# Designing a minibinder against a bacterial ester cyclase

Target, a bacterial ester cyclase: MAGTLEIKELARKLYEDFWTEHDDAVADEIIAADFVDHHVPPEYPPGPEGLRRWAANTRGGFPDFKIKIHRIIAEAEWLACHIEFGGTHTGDFNGIAPTGQYAGAQAISIFRVSEGQFIESWEFADVPGFLEPLGMVLSPVDG

Starting binder: MLRRFRIVDRDDPSVVVAEVTLPVDFSAGPPREAAGLLAFLRYEEGEDTFRIPDEPLPDWTDDQRYLWDLLRHFRRRRR

This is the structural model for those sequences.
Amino acid sequence: MAGTLEIKELARKLYEDFWTEHDDAVADEIIAADFVDHHVPPEYPPGPEGLRRWAANTRGGFPDFKIKIHRIIAEAEWLACHIEFGGTHTGDFNGIAPTGQYAGAQAISIFRVSEGQFIESWEFADVPGFLEPLGMVLSPVDG
Amino acid sequence: MLRRFRIVDRDDPSVVVAEVTLPVDFSAGPPREAAGLLAFLRYEEGEDTFRIPDEPLPDWTDDQRYLWDLLRHFRRRRR
Repeated sequence: MAGTLEIKELARKLYEDFWTEHDDAVADEIIAADFVDHHVPPEYPPGPEGLRRWAANTRGGFPDFKIKIHRIIAEAEWLACHIEFGGTHTGDFNGIAPTGQYAGAQAISIFRVSEGQFIESWEFADVPGFLEPLGMVLSPVDG
Repeated sequence: MLRRFRIVDRDDPSVVVAEVTLPVDFSAGPPREAAGLLAFLRYEEGEDTFRIPDEPLPDWTDDQRYLWDLLRHFRRRRR
């Protein structure tokens, strides 16, 4: 395992093995200890533990949550991933009582990779589209 | 740019269920260091933001055109 891990394979492990198949141990393999996820609230810890907690929160509301990969684009240490995620809202999610509705959205995630592991990520997701079937909307704070 | 939002009930916006911090565009996201992948973005002179061109350029790769088209789609769904 000292050889070079294909950078696109990291994305498949993240979205297919970790997120969709619930193989939580994969996080220790593909996520650097100091990994920073810029779109996740700062109270989540860095590294694999932060990812596992974020996923547990998501699955609490959407036990059938899964992520579909539309396209993986790699260049040097960078990945861009076009994904679609969703699940059925059958559990409590951040205080939103179960609605029974399917919610899903598309996103673009950008990753920086170093030594075969994710070290940083950014994501732009269609959050309004995800919330719409749940009867929720975004309202700017101090806006 | 990251912005703070409340998640509110559509029928009664005084009912706040959660708060989130979200990127409103990629201008606060991956920086110029992702240059090869995101080379189609144009920084405006003297600003910390960039714009997405209105039309593709002939020397873009298929991957760059794909990302450009997708980012334009997400941008149009917002105010």

All structures here are computed, not measured, as is every verdict on whether a change strengthens, weakens or maintains binding.

## Design 1

Q: What do F26->A and P30->L do to the starting binder? Both are loop residues: F26 lies against target I108 and F124, and P30 against target I110 and W122.

A: The prediction puts the two designs about level, so the starting binder remains the incumbent. A26 keeps target F124 but loses I108, while L30 has the same partners as the proline. Either both changes matter little or they offset each other.

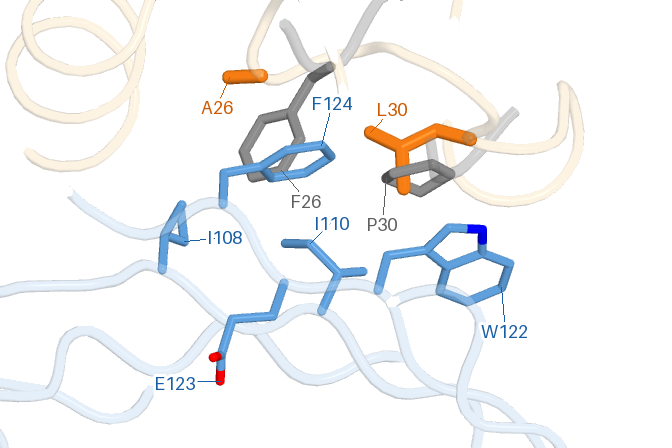
P30->L and F26->A beside target I108, I110, W122 and F124, with old side chains gray, new ones orange and target residues blue. Dashes in these pictures mark polar contacts in a single prediction; only those that persist from model to model count as bonds in the text.

## Design 2

Q: How do D62->E and F74->I in the binder's second helix fare? D62 only grazes target R71, whereas F74 spreads over target Q106, A107, I108, F124 and D126.

A: This design comes out ahead in the prediction and becomes the incumbent. E62 stays marginal. I74 gives up target Q106 and I108 and adds A125, and binder R77 gains a salt bridge to target E132. A compact aliphatic side chain may let the helix sit better on the target's strands.

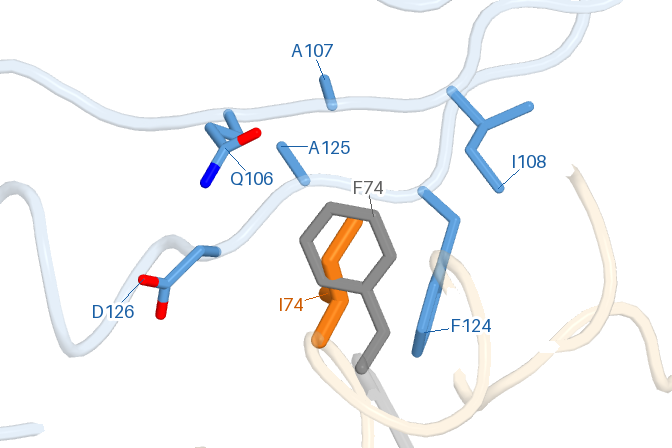
F74->I with target Q106, A107, I108, F124, A125 and D126.

## Design 3

Q: What about P30->L with R78->L? Binder P30 meets target I110 and W122, and R78, in the second helix, rests on target F124 and P128.

A: The pair comes out ahead in the prediction, and both substitutions are kept. Each leucine inherits its predecessor's partners, and binder P23 picks up target F124. Leucine plausibly suits the nonpolar F124 and P128 better than a charged arginine does, though L30 may contribute too.

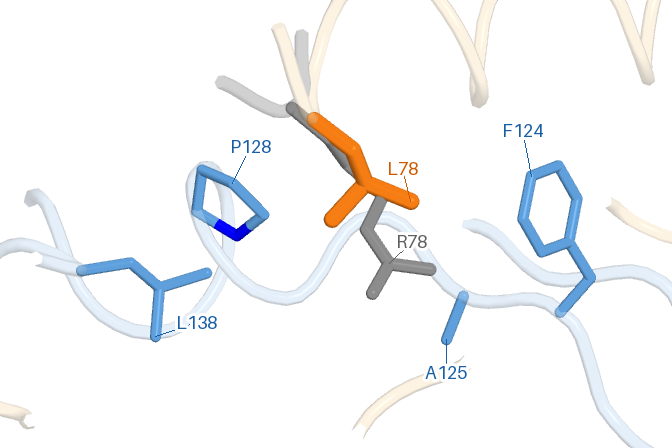
R78->L with target F124, A125, P128 and L138.

## Design 4

Q: What follows from L30->Q and R77->M? Binder L30 contacts target I110 and W122, while R77, in the second helix, forms a salt bridge with target D126.

A: The design falls far behind the incumbent in the prediction. Q30 retains only target W122, M77 merely brushes target P128, and binder L37 loses target E75 and I110. Removing a charge pair and putting a polar amide on a hydrophobic patch could each be costly.

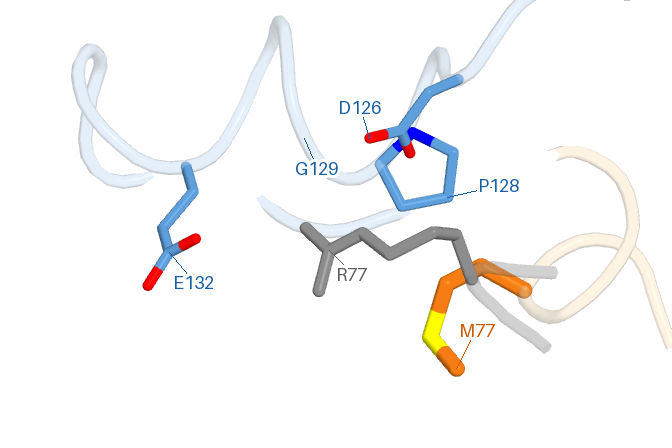
R77->M with target D126, P128, G129 and E132.

## Design 5

Q: How does the incumbent respond to L37->I and L78->F? L37, in the binder's first helix, touches target E75, W78, A80 and I110, and L78 touches target F124 and P128.

A: The prediction places the variant ahead, making it the new incumbent. I37 trades target I110 for I73 and A74, and F78 extends to target L138. Both changes probably refine the hydrophobic fit, but their shares cannot be separated.

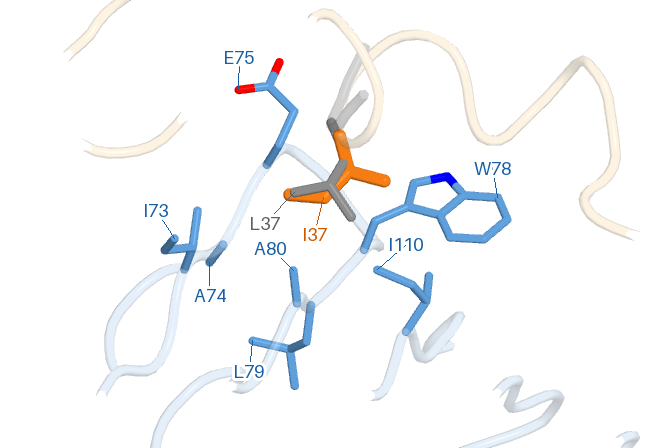
L37->I with target I73, A74, E75, W78, A80 and I110.

## Design 6

Q: What comes of D9->P and I74->L? D9, on the binder's first strand, has only faint contact with target G135 and M136. I74 sits against target A107, F124, A125 and D126.

A: Predicted binding hardly moves, and the incumbent stays. P9 leans on target M136, and L74 exchanges target A125 and D126 for Q106 and I108. The site appears to accept either branched aliphatic side chain.

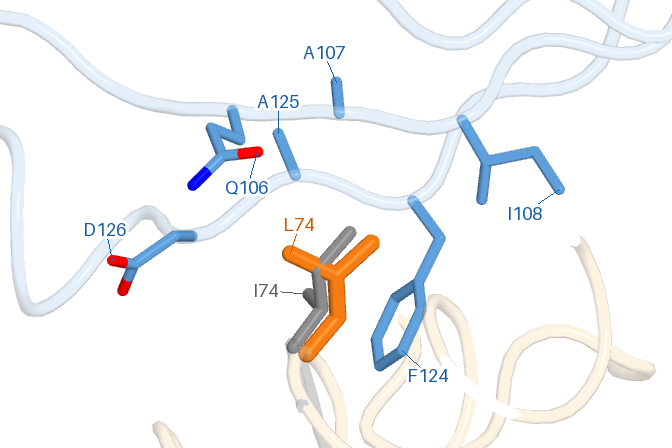
I74->L with target Q106, A107, I108, F124, A125 and D126.

## Design 7

Q: And L2->I with I74->F? L2, at the start of the binder's first strand, has no lasting target contact, while I74 meets target A107 and F124 through D126.

A: This one comes out behind in the prediction. I2 still has no steady partner. F74 adds target Q106 and I108, but binder L67 loses target I73 and I108. The ring may hold the rest of the helix off the surface, which would agree with design 2.

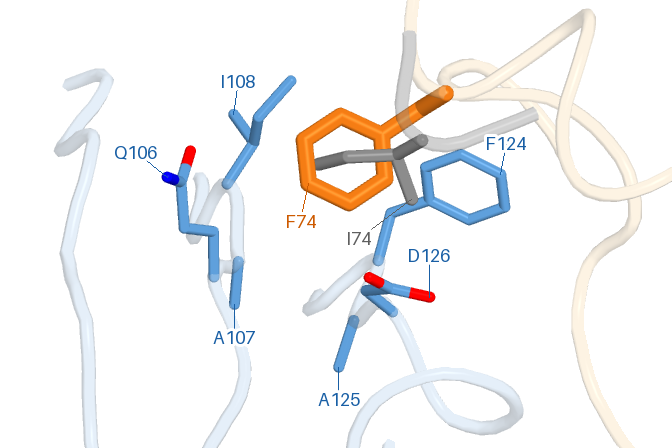
I74->F with target Q106, A107, I108, F124, A125 and D126.

## Design 8

Q: What happens with I74->A and F78->Y? Both binder residues touch target F124, with I74 also covering target A107, A125 and D126, and F78 covering target P128 and L138.

A: In the prediction the variant is behind the incumbent. Each new side chain keeps only target F124, and binder R77 loses its salt bridge to target E132. Alanine is probably too small to fill the site, and the tyrosine hydroxyl may be unwelcome among nonpolar neighbours.

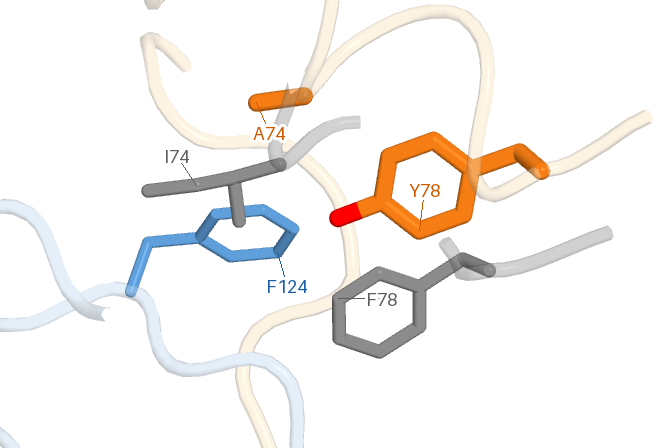
F78->Y and I74->A near target F124, with the old binder laid onto the new pose.

## Design 9

Q: What is the effect of E33->I and D63->K? E33, in the binder's first helix, hydrogen-bonds through its backbone to target W78. D63, in the second, forms a salt bridge with target R71 and touches I73.

A: The prediction leaves this design far behind. K63 still touches target I73 but pairs with E75 instead of R71. I33 moves to target W122, which binder G29 and L30 both lose. The charge reversal beside target R71, the loop's disturbance, or both may be responsible.

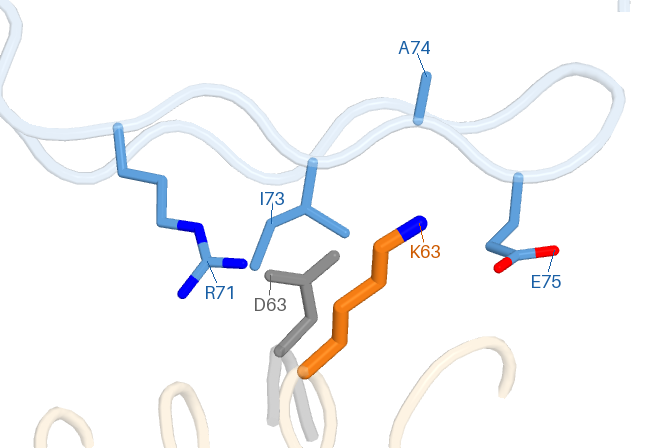
D63->K with target R71, I73, A74 and E75.

## Design 10

Q: How do V8->W and R10->Y compare with the incumbent? Binder V8 pairs backbones with target V137 and touches S139. Binder R10, in the following loop, pairs with target G135, touches V137 and hydrogen-bonds to the backbone of E132.

A: They come out behind in the prediction. The backbone pairing survives, W8 hydrogen-bonds to target S139, and Y10 loses the link to target E132. The contacts give no clear cause, although bulky rings may fit this strand edge poorly.

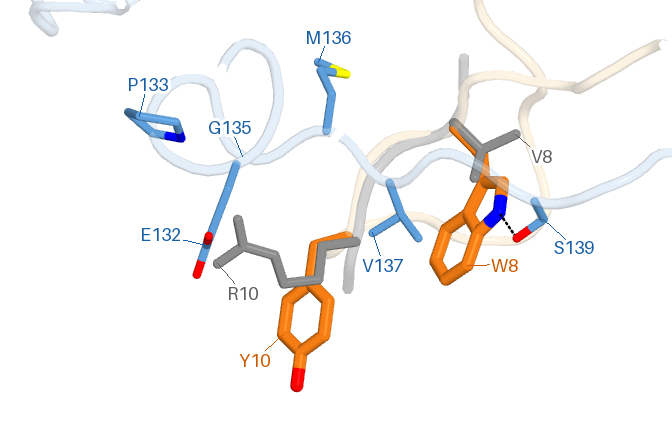
V8->W and R10->Y with target E132, G135, V137 and S139.

## Design 11

Q: What do E33->D and L70->K bring? Binder E33 has a backbone hydrogen bond to target W78, and L70, in the second helix, lies against target H82.

A: The prediction shows a near tie, so neither is adopted. D33 loses that bond and only skims target R112. K70 touches target H82 and I108, perhaps because lysine's methylene chain can stand in for leucine.

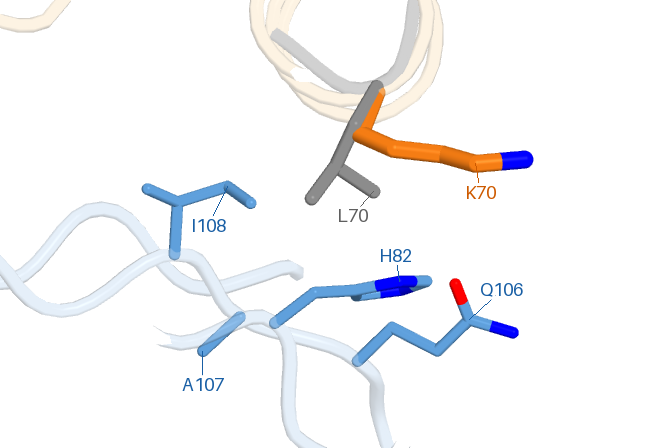
L70->K with target H82, Q106, A107 and I108.

## Design 12

Q: Where do A34->E and L70->F leave the design? A34, in the binder's first helix, sits against target W78, and L70 against target H82.

A: They leave it behind the incumbent in the prediction. E34 has little contact with target W78, and binder E33 loses its bond to that residue. F70 adds target Q106 and I108, while binder F26 loses I108. Glutamate may fit badly beside the tryptophan, or the new ring may crowd its neighbours.

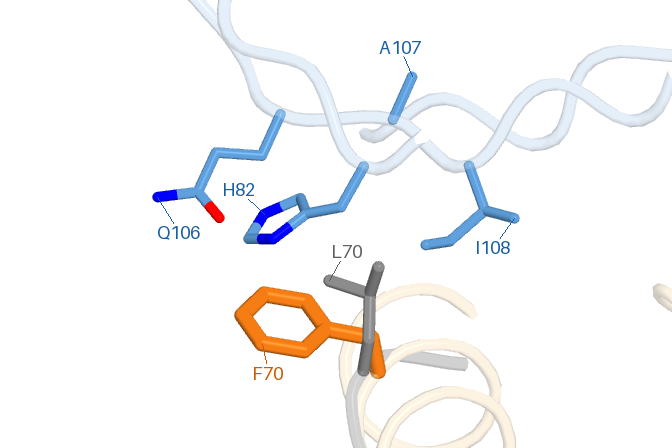
L70->F with target H82, Q106, A107 and I108.

## Design 13

Q: What about F26->Y and R75->A? Binder F26 covers target I108, I110 and F124, and R75, in the second helix, also meets target F124.

A: The variant draws about level in the prediction, and the incumbent stands. Both new residues keep the same partners. There seems to be room for a hydroxyl at binder position 26 and little need for a charge at 75.

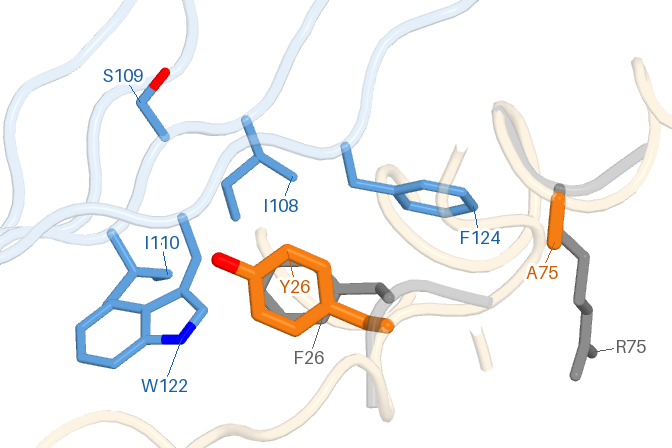
F26->Y and R75->A with target I108, I110, W122 and F124.

## Design 14

Q: How do R4->L and E62->R play out? R4, on the binder's first strand, touches target V141 and pairs backbones with it. Binder E62 is at the fringe of target R71.

A: The predicted result is essentially unchanged, and neither is kept. L4 preserves the contacts with target V141, as expected when the hydrogen bonding comes from the main chain. R62 has no stable target partner, suggesting that charge matters little there.

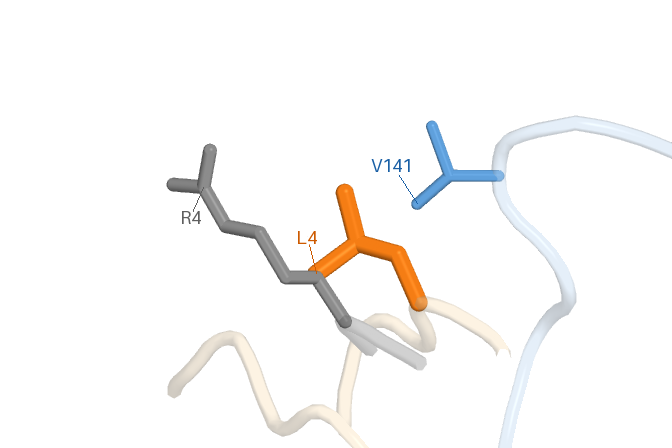
R4->L with target V141.

## Design 15

Q: What results from R6->L and L70->H? Binder R6 pairs backbones with target S139 and touches V141, while binder L70 contacts target H82.

A: The prediction scarcely separates this design from the incumbent, which stays. L6 and H70 retain their predecessors' contacts. The strand pairing again seems independent of arginine, and binder position 70 appears to tolerate a polar residue.

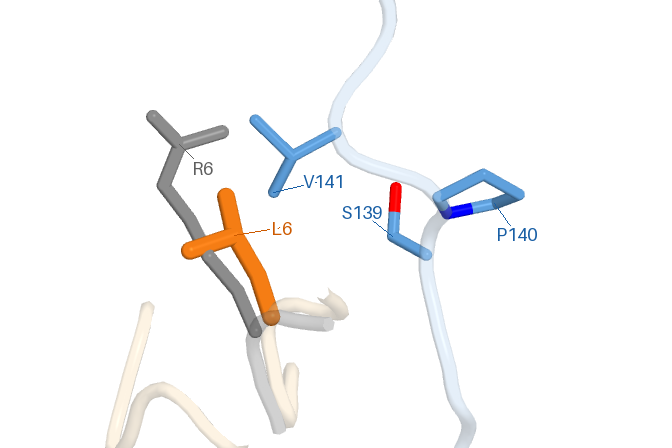
R6->L with target S139, P140 and V141.

## Design 16

Q: What do P31->Y and I74->N do? P31, in a binder loop, rests on target W78 and W122, and I74 on target A107 and F124 through D126.

A: The design comes out far behind in the prediction. The modelled placement is too uncertain for any new contacts to be trusted. Asparagine may be too polar for the surface around target F124, and replacing the proline may unsettle the loop, but neither is tested alone.

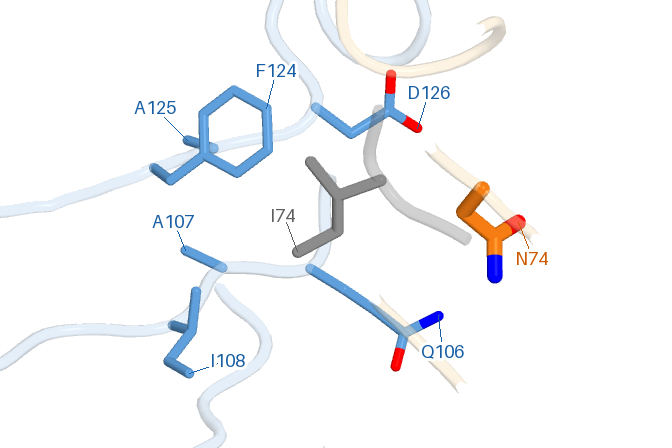
I74->N with target Q106, A107, I108, F124, A125 and D126, the variant laid onto the earlier design's pose.

## Design 17

Q: And V17->H with E62->D? V17, on the binder's second strand, touches target I96 and M136, and binder E62 lightly meets target R71.

A: These finish about even with the incumbent in the prediction and are not retained. H17 keeps both partners, and D62 is still peripheral. Since restoring the aspartate seems to cost little, F74->I is the likelier source of the gain in design 2.

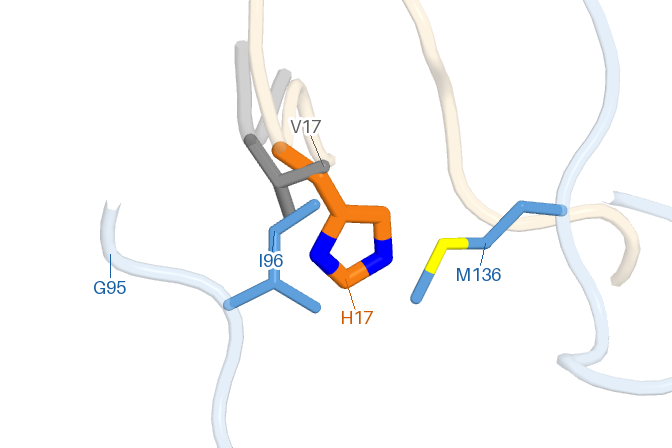
V17->H with target G95, I96 and M136.

## Design 18

Q: How do R10->A and L71->A fare? Binder R10 hydrogen-bonds to the backbones of target E132 and G135 and touches V137. L71, in the binder's second helix, only just reaches target F124.

A: The prediction puts this design ahead, and it takes over as incumbent. A10 keeps only the backbone bond to target G135, and A71 lightly touches target I108 and F124. Binder I52 gains target F124 as binder F78 loses it. The contacts do not readily explain the gain, though smaller side chains may let the binder settle more comfortably.

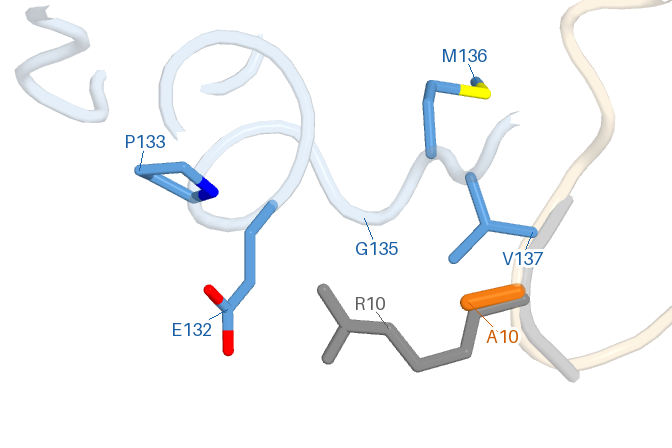
R10->A with target E132, P133, G135, M136 and V137.

## Design 19

Q: What comes of F5->V and F26->M? F5, on the binder's first strand, lies across target L138, S139 and P140, and F26 across target I108, I110 and F124.

A: The variant comes out behind in the prediction and is not kept. M26 holds the same partners, but V5 makes only weak contact. Binder R3 loses target P140, and binder R4 its backbone bond to target V141. The F5 ring probably helps anchor this end of the strand, although M26 may share the cost.

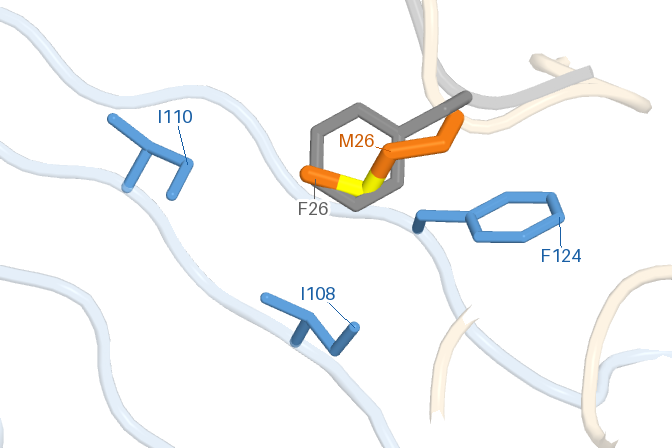
F26->M with target I108, I110 and F124.

## The best design

The best is design 18, which comes out far ahead of the starting binder in the prediction and has a confidently modelled interface. It carries R10->A, P30->L, L37->I, D62->E, L71->A, F74->I and R78->F, the last by way of leucine.

Final binder: MLRRFRIVDADDPSVVVAEVTLPVDFSAGLPREAAGILAFLRYEEGEDTFRIPDEPLPDWTEDQRYLWDLARHIRRRFR

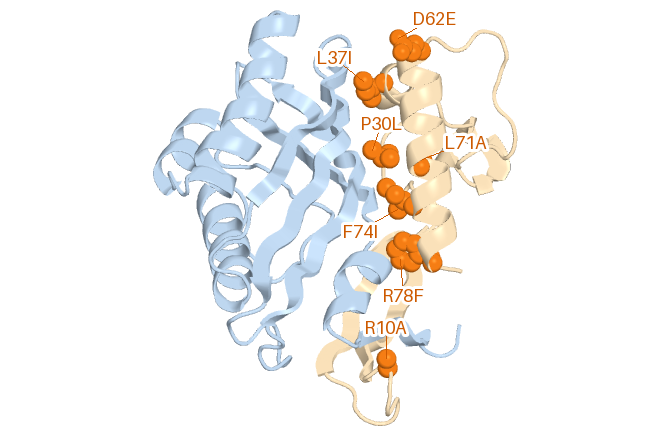
The whole final complex, with the target pale blue, the binder pale orange and side chains that differ from the start as orange spheres.

## What this target wants from a binder

The predictions favor a strand paired with the target's C-terminal segment, alongside a loop and two helices covering a largely hydrophobic face. Because substitutions come in pairs, preferences at single positions are inferences.

On the strand, binder positions 4, 6, 8 and 10 bond through their backbones to target V141, S139, V137 and G135. Leucine can replace arginine at 4 and 6, while the favored pattern has phenylalanine at 5, valine at 8 and alanine at 10.

On the face, the predictions favor isoleucine or leucine at binder position 74 near target F124, and phenylalanine at 78 against target P128 and L138. They also favor binder L30 and P31 by target W122, A34 and I37 by target W78, and a small residue at 71. Phenylalanine and tyrosine both serve at 26. Salt bridges flank this surface, joining binder D63 to target R71 and binder R77 to target D126 and E132. Binder positions 17, 62 and 75 look permissive, and 70 accepts lysine or histidine.

The predictions disfavor designs that break those charge pairs, put polar residues at binder positions 30, 34, 74 or 78, replace P31 with tyrosine, or shrink F5 or I74. Aromatic rings at 8 and 10, at 70 and at 74 also appear in designs that fall behind, so extra bulk and extra contacts do not by themselves improve predicted binding.